A phenylalanine sits on a strand of the bacterial nucleoside diphosphate kinase regulator, offering a greasy ring among acidic neighbours. It was part of the target site for a 68-residue helical minibinder, which was altered one substitution at a time. All structures and binding outcomes described here were computed, not measured.

Target sequence: MLTHESIVLTENDYSRLKHLLADLSRQAEGSQTGLETLEEILDLAHVVRPEKVPANTVTMNSRVLFEDVRSGEKGTVTIAYPAEADVSTRRISILSPVGAALIGEAQGAEVELPVPHGQTRRIRIVDVLYQPEAEGDFEL

Starting binder sequence: MKEFLKKMSSIELMILASLVEDGIFMTELYINRERRSENPDEEKIEAAERILKELKELKEDIDDLLYN

Predicted starting complex, target first:
Amino acid sequence: MLTHESIVLTENDYSRLKHLLADLSRQAEGSQTGLETLEEILDLAHVVRPEKVPANTVTMNSRVLFEDVRSGEKGTVTIAYPAEADVSTRRISILSPVGAALIGEAQGAEVELPVPHGQTRRIRIVDVLYQPEAEGDFEL
Amino acid sequence: MKEFLKKMSSIELMILASLVEDGIFMTELYINRERRSENPDEEKIEAAERILKELKELKEDIDDLLYN
Repeated sequence: MLTHESIVLTENDYSRLKHLLADLSRQAEGSQTGLETLEEILDLAHVVRPEKVPANTVTMNSRVLFEDVRSGEKGTVTIAYPAEADVSTRRISILSPVGAALIGEAQGAEVELPVPHGQTRRIRIVDVLYQPEAEGDFEL
Repeated sequence: MKEFLKKMSSIELMILASLVEDGIFMTELYINRERRSENPDEEKIEAAERILKELKELKEDIDDLLYN
């Protein structure tokens, strides 16, 4: 279960993610956890115009500094559409556990990653290092 | 492979697990699409199934390190 208390998506991201969900749902057989999670995100989202999204909110193509709450270790990822995921540039898919946990959340939020064996791992958003909307990059 | 993973930080393992999950999902979609095609290529399906198995094994190894 997602523990999002407030998920904020831009109109552009919402629209593109809905199309992605529809396209991938036609291609997939059976239940797919990533797609179910994406559907829940879209159902819960508070949709805003791109110009109005707070700069500290994780949007598609944002670069995010996050922290493993347990160890204090930090890492950086960029949230990408699946076709643009890339190991070498740390672009992770929105469908992945980390990607899905971070989207629409604000700096300072702690979120849980669903993991096998009934335990969860907590991560914290330390900073949104790059948000396209804040930089005027509305065409990504 | 396990020895390399043991040198990675927890954050690096989480990022890798996410990339592996995406790979698993996309490989499953590829196999499904090929099986449903008009003339499925069994050699491509078998190759993709081997990749899928390796990715799932890698995911299990990562999860073991993150939660042990």

In the starting model, the binder's second helix did most of the work. Its Ile11 and Ile15 rested against that phenylalanine, the target's Phe66, while its Ser10 hydrogen bonded to polar residues nearby. The helix continued past the target's Ile92, Pro97 and Val98 and reached as far as Gln27 and Glu29. The binder's third helix met a target loop carrying Val115 and Arg121.

## Trial 1: Ile11→Glu

The way I see it, Ile11→Glu was a large loss for predicted binding. The binder's isoleucine had nestled against the target strands bearing Phe66, Glu67, Asp68, Glu73, Lys74 and Gly75. With glutamate, the binder could not be placed reliably, so there were no new contacts to inspect. A negative charge was probably a poor match for an aromatic ring flanked by acids. The starting design was kept.

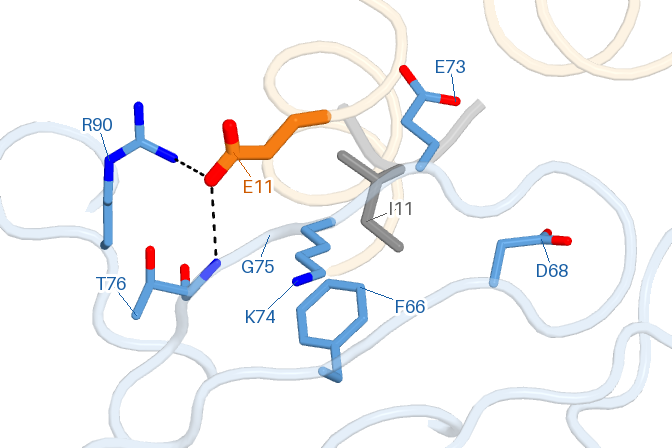
Ile11→Glu, with the old side chain in gray, the new one in orange, and target residues including Phe66, Asp68 and Glu73 in blue. Dashes in these pictures mark polar contacts in a single prediction; the discussion ignores those that don't recur across predictions.

## Trial 2: Met14→Ile

Grafting Met14→Ile onto the starting design improved its predicted grip on the target. From the second helix, methionine had reached the target's Asp68, Leu113, Arg121 and Ile123, whereas isoleucine settled against Phe66 and Asp68. The backbone of the binder's Ile11 also gained a hydrogen bond to the target's Glu73, while binder Asn32 lost touch with target Glu29. A compact, less flexible side chain may have seated this end of the helix better against the ring. The substitution was carried forward.

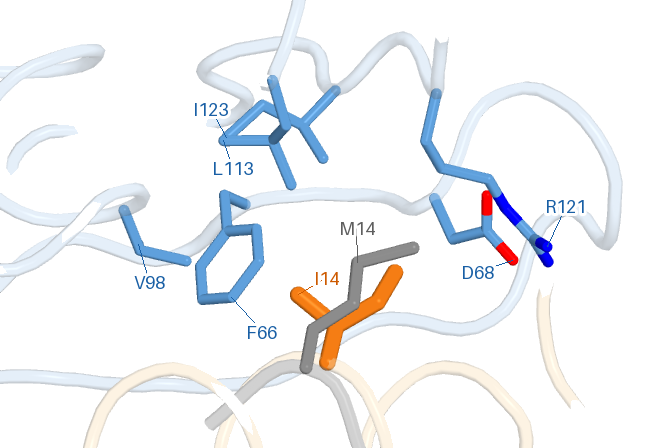
Met14→Ile beside the target's Phe66, Asp68, Leu113 and Arg121.

## Trial 3: Ile11→Val

Ile11→Val on this target was a probable wash, predicted to bind about as well as the best design so far. Valine, one carbon smaller, still lay against the target's Phe66, Glu73 and Lys74 and also touched Gly75, but the contact with Asp68 and the backbone hydrogen bond to Glu73 disappeared. A branched, nonpolar group against the ring seemed to be enough in this design. Isoleucine stayed.

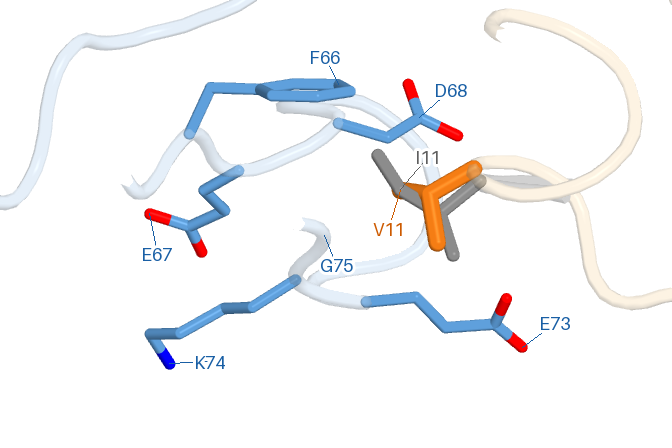
Ile11→Val with the target's Phe66, Glu73, Lys74 and Gly75.

## Trial 4: Leu66→Gln

With Leu66→Gln in place, the target was predicted to be engaged worse than by the best design so far. Leu66, near the end of the binder's third helix, had hydrogen bonded through its backbone to the target's Arg70 and Arg121. Glutamine kept only the bond to Arg121, and a new contact between binder Ile11 and target Glu67 did not compensate. Since the missing bond came from the backbone, the side chain probably acted indirectly, perhaps by positioning the end of the helix. Leucine was retained.

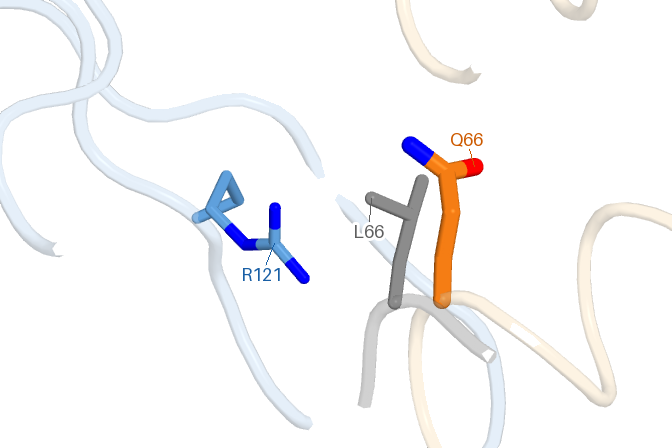
Leu66→Gln next to the target's Arg121.

## Trial 5: Ser10→His

As I read the prediction, Ser10→His was a loss for binding. The serine side chain, early in the second helix, had hydrogen bonded to the target's Asp68, Ser71 and Glu73. Histidine preserved only the backbone bond to Glu73, although the binder's Ile14 and Tyr67 gained contacts with the target's Arg121 and Pro116, respectively. A small hydroxyl can sit close among polar partners, where a bulky ring likely could not find the same geometry. Serine stayed.

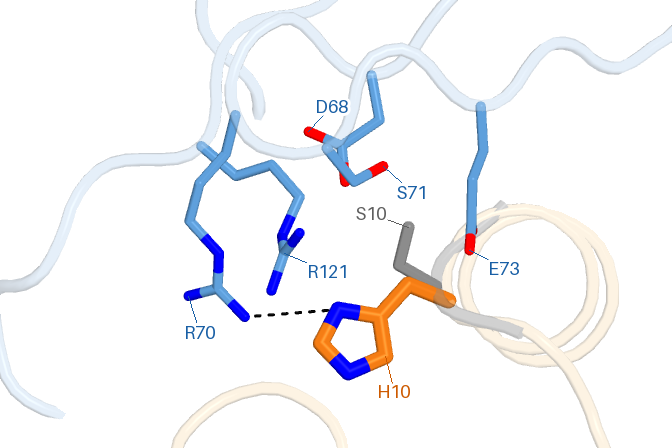
Ser10→His among the target's Asp68, Ser71 and Glu73.

## Trial 6: Leu29→Ile

Adding Leu29→Ile to the best design so far left its modelled grip essentially unchanged. Both isomers leaned from the later part of the second helix onto the target's Gln27 and Ala28. This contact appeared indifferent to where the side chain branched, and the substitution was not adopted.

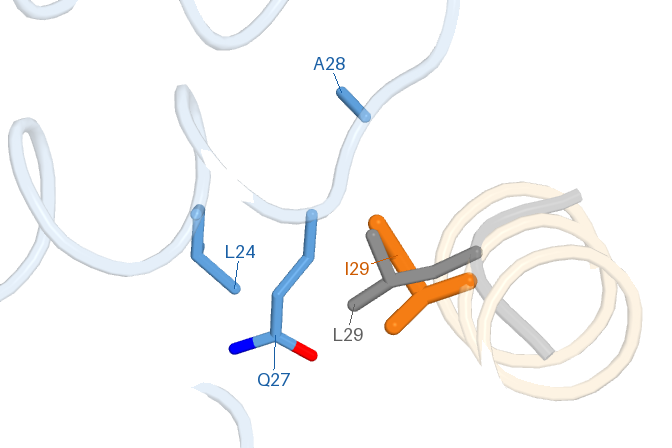
Leu29→Ile near the target's Leu24, Gln27 and Ala28.

## Trial 7: Tyr67→Ile

The prediction for Tyr67→Ile was a probable wash. At the end of the third helix, tyrosine had rested on the target's Val115 and Arg121. Isoleucine held on to Val115 and exchanged Arg121 for His117, suggesting that this loop could accept a nonpolar partner without an aromatic ring. Tyrosine remained.

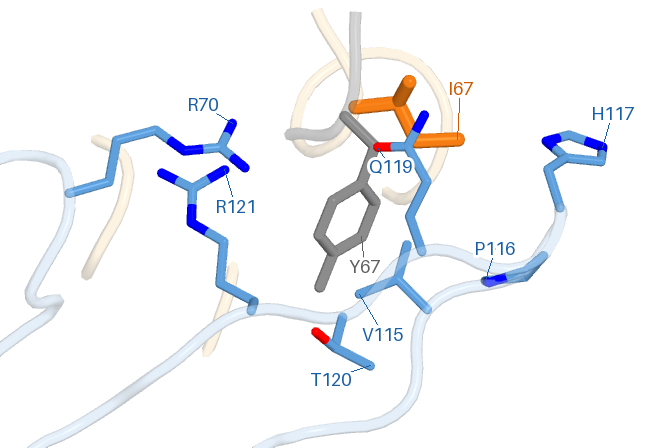
Tyr67→Ile alongside the target's Val115, His117 and Arg121.

## Trial 8: Arg36→Lys

With Arg36→Lys in place, the target was engaged about as well as by the best design so far, according to the model. Arginine, at the far end of the second helix, had formed a salt bridge with the target's Glu29 and a hydrogen bond to the backbone of its Arg26. Lysine kept the positive charge but made no lasting contact. Such polar pairings often contribute little because water competes for both partners, which may have been true here. Arginine was kept.

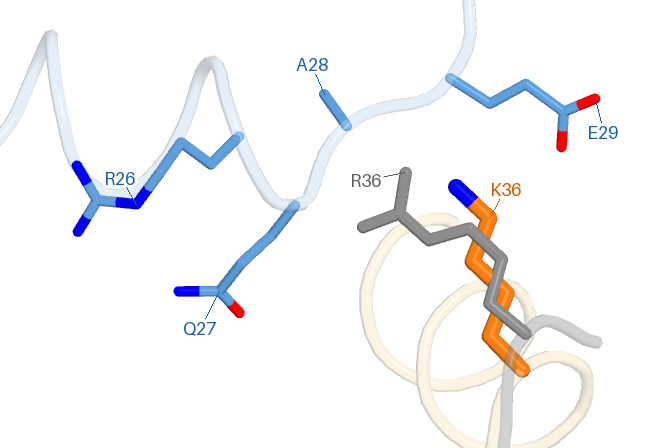
Arg36→Lys with the target's Arg26 and Glu29.

## Trial 9: Arg36→Ser

To my eye, Arg36→Ser was a non-event for predicted binding. Serine had neither arginine's reach nor its charge, and the bonds to the target's Arg26 and Glu29 gave way to a faint brush with Glu29. That strengthened the inference that the salt bridge was dispensable. The design stayed as it was.

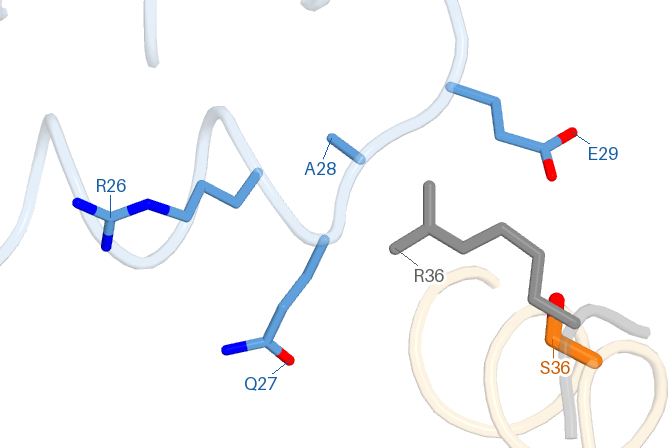
Arg36→Ser beside the target stretch from Arg26 to Glu29.

## Trial 10: Arg36→Ile

Grafting Arg36→Ile onto the best design so far left its predicted hold on the target about the same. Isoleucine gave up the bonds to the target's Arg26 and Glu29 and found no stable partner. Charged, polar and nonpolar replacements had now fared alike, so this position seemed to bear little load. Arginine again remained.

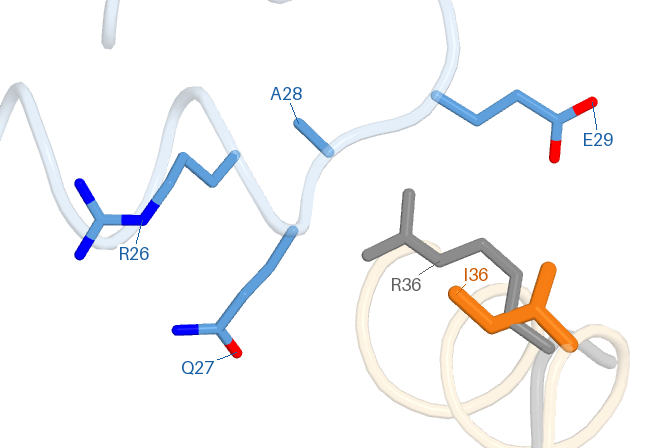
Arg36→Ile with the target's Arg26, Gln27, Ala28 and Glu29.

## Trial 11: Ile14→Lys

Ile14→Lys on this target came out of the calculation as a probable wash. Where isoleucine had lain against the target's Phe66 and Asp68, lysine touched Val115 and brought its positive charge close to that of Arg121. That would ordinarily be unfavorable, and the contacts did not explain the even result. The binder also adopted a different pose, so this was weak evidence that lysine suited the original spot. Isoleucine was retained.

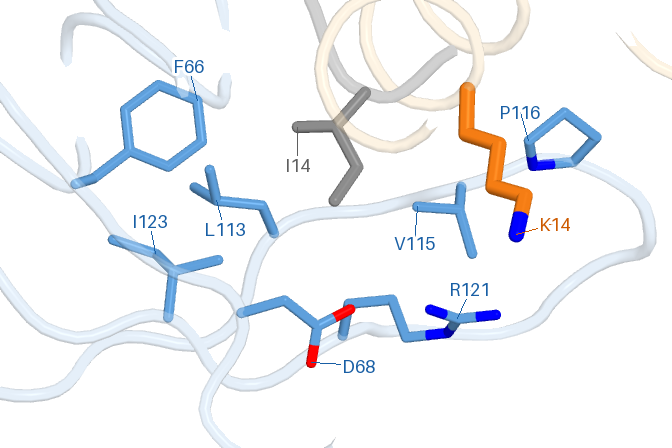
Ile14→Lys with the target's Phe66, Asp68, Val115 and Arg121.

## Trial 12: Ile11→Thr

With Ile11→Thr in place, the binder was expected to engage the target about as well as the best design so far did. Threonine sat against the target's Phe66, Glu73, Lys74 and Gly75 and hydrogen bonded to the backbone of Lys74. It lacked isoleucine's contact with Asp68 and backbone bond to Glu73, and the binder's Ser10 also lost a bond to Glu73. Being branched and uncharged may have let threonine fit where glutamate had not. It was not carried forward.

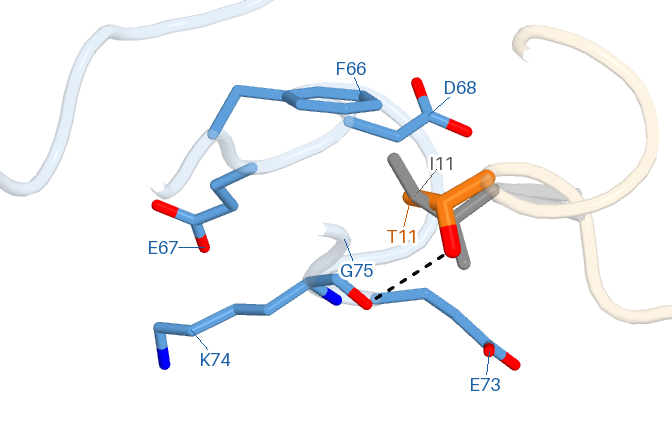
Ile11→Thr beside the target's Phe66, Glu73 and Lys74.

## Trial 13: Leu66→Ile

The way I see it, Leu66→Ile was a loss for computed binding. As with glutamine, the backbone bond to the target's Arg121 survived and the one to Arg70 did not, though binder Tyr67 picked up target Pro116. Being nonpolar was evidently not sufficient. Leucine's particular shape may have held the helix end where its backbone could reach Arg70, and leucine stayed.

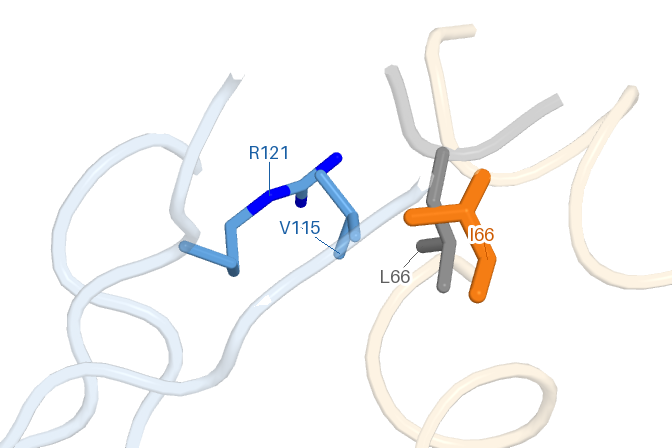
Leu66→Ile near the target's Val115 and Arg121.

## Trial 14: Glu21→Phe

Grafting Glu21→Phe onto the best design so far greatly improved its predicted grip. Glutamate, midway along the second helix, had touched only the target's Pro97. Phenylalanine kept that contact and spread across the loop residues Thr33, Leu95 and Ser96. Its broad, nonpolar face probably covered a surface that a carboxylate served poorly.

The neighbours responded too. Binder Ser18 gained contact with target Ile92 and a hydrogen bond to Ser96, and binder Asp22 reached target Ala85. In exchange, binder Phe25 left target Leu35, and binder Leu29 left target Gln27 and Ala28. The substitution was carried forward alongside Met14→Ile.

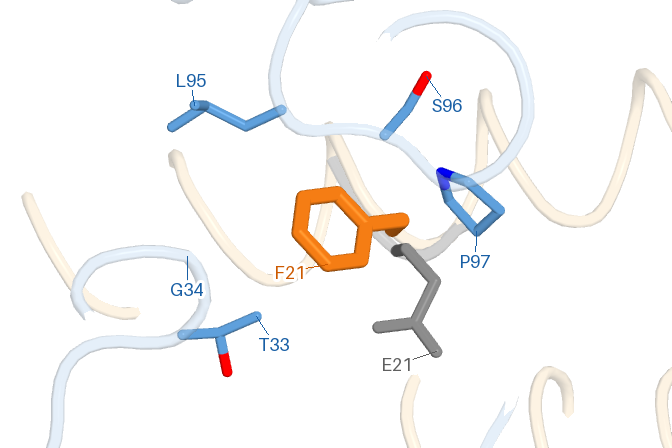
Glu21→Phe with the target's Thr33, Leu95, Ser96 and Pro97.

## Trial 15: Phe21→Asp

For Phe21→Asp, the forecast was a probable impairment, and a large one. Aspartate touched only the target's Pro97, abandoning Thr33, Leu95 and Ser96. Binder Ser18 lost its links to target Ile92 and Ser96, and binder Ile14 lost target Leu113. The binder's Phe25 and Leu29 recovered their earlier contacts without rescuing the result. Both acids tried here had fared far worse than phenylalanine, consistent with a patch that favored a large nonpolar group. Phenylalanine stayed.

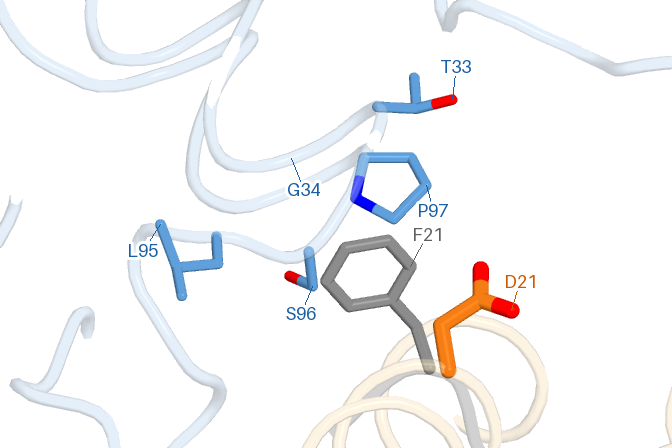
Phe21→Asp beside the target's Thr33, Leu95 and Pro97.

## Trial 16: Ser18→Ala

With Ser18→Ala in place, modelled engagement of the target was worse than with the best design so far. Alanine, a helical turn from the binder's Phe21, still fitted against the target's Ile92 and Val98, but had no hydroxyl to bond with Ser96 or the backbone of Val98. The binder's Phe21 and Ile24 also slipped off target Thr33, and its Ile14 off Leu113, while its Phe25 and Leu29 regained their older contacts. The serine's hydrogen bonds may have helped align the middle of the helix. Serine was kept.

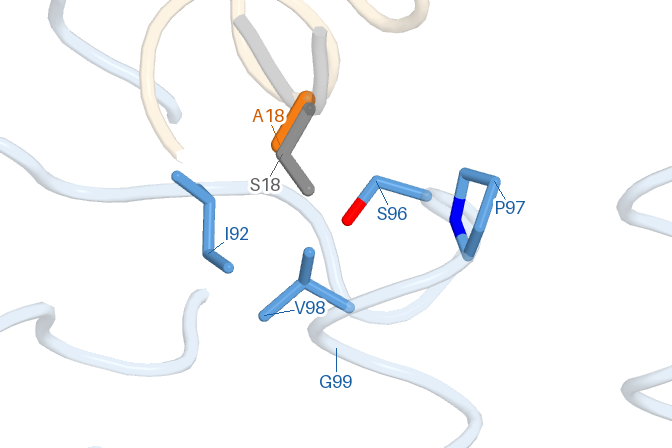
Ser18→Ala among the target's Ile92, Ser96 and Val98.

## Trial 17: Lys59→Arg

As I read it, Lys59→Arg was a non-event for predicted binding. This lysine in the third helix had only grazed the target's Pro97, and arginine made no persistent contact. Exchanging positive side chains at the fringe of the interface presumably left little to gain or lose. Lysine remained.

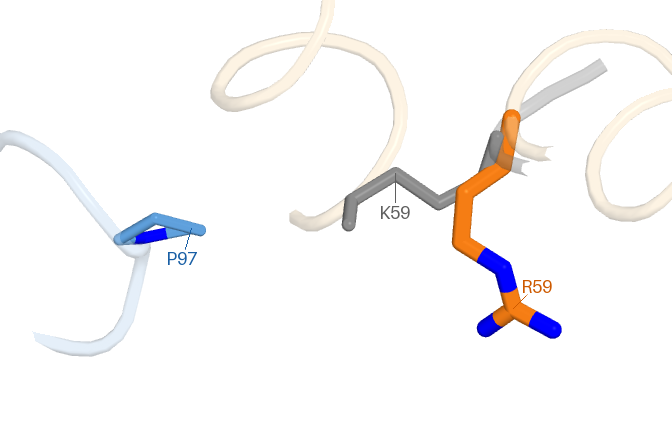
Lys59→Arg with the target's Pro97.

## Trial 18: Ile11→Val alongside Phe21

Grafting Ile11→Val onto the best design so far, which now carried Phe21, loosened its predicted grip. Valine again gave up the target's Asp68 and the backbone bond to Glu73. This time the changes ran further along the helix: binder Ser18 lost its bond to target Ser96, binder Phe21 left Thr33, and binder Asp22 left Ala85. The older contacts of the binder's Phe25 and Leu29 returned.

The fit that came with Phe21 may have depended on the fuller side chain at position 11. A substitution that had looked neutral in one design carried a cost in another, and isoleucine was retained.

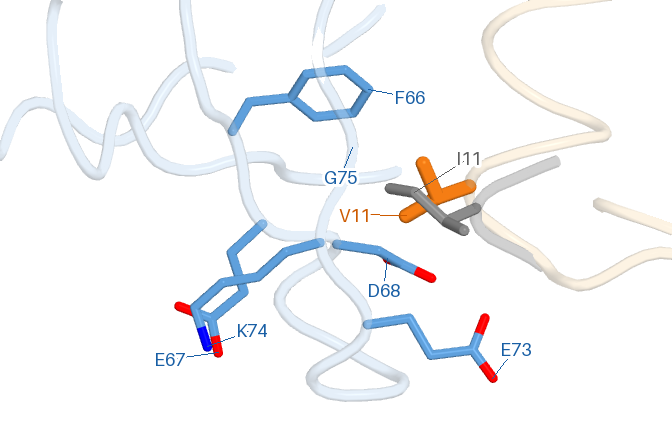
Ile11→Val near the target's Phe66, Asp68 and Glu73.

## What the target wants

The best design overall combined Met14→Ile and Glu21→Phe. It was predicted to bind far better than the starting design, with a confidently modelled interface.

Final binder sequence: MKEFLKKMSSIELIILASLVFDGIFMTELYINRERRSENPDEEKIEAAERILKELKELKEDIDDLLYN

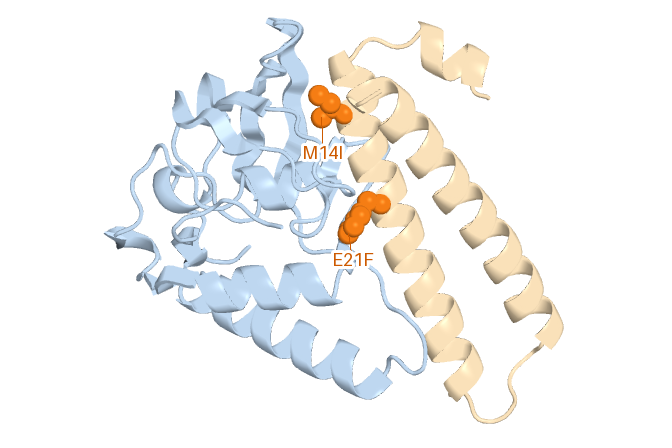
The whole final complex, with the target in pale blue, the binder in pale orange, and the side chains that differ from the start as orange spheres.

The predictions favored a helix that combined nonpolar packing with small, well-placed hydroxyls. At binder position 21, that meant phenylalanine across the target's Thr33, Leu95, Ser96 and Pro97. At positions 11 and 14, it meant isoleucines against the target's Phe66, although lysine at 14 did about as well in a different pose. Serines at 10 and 18 supplied hydrogen bonds, and leucine at 66 appeared to help the third helix reach the target's Arg70. The binder's Ile15, Leu19 and Phe25 also lined the interface but were never varied.

Binder positions 29, 36, 59 and 67 tolerated the substitutions tried. The predictions argued against acids at 11 or 21, histidine at 10, removing the hydroxyl at 18, and glutamine or isoleucine at 66. Once Phe21 was present, they also disfavored trimming Ile11 to valine.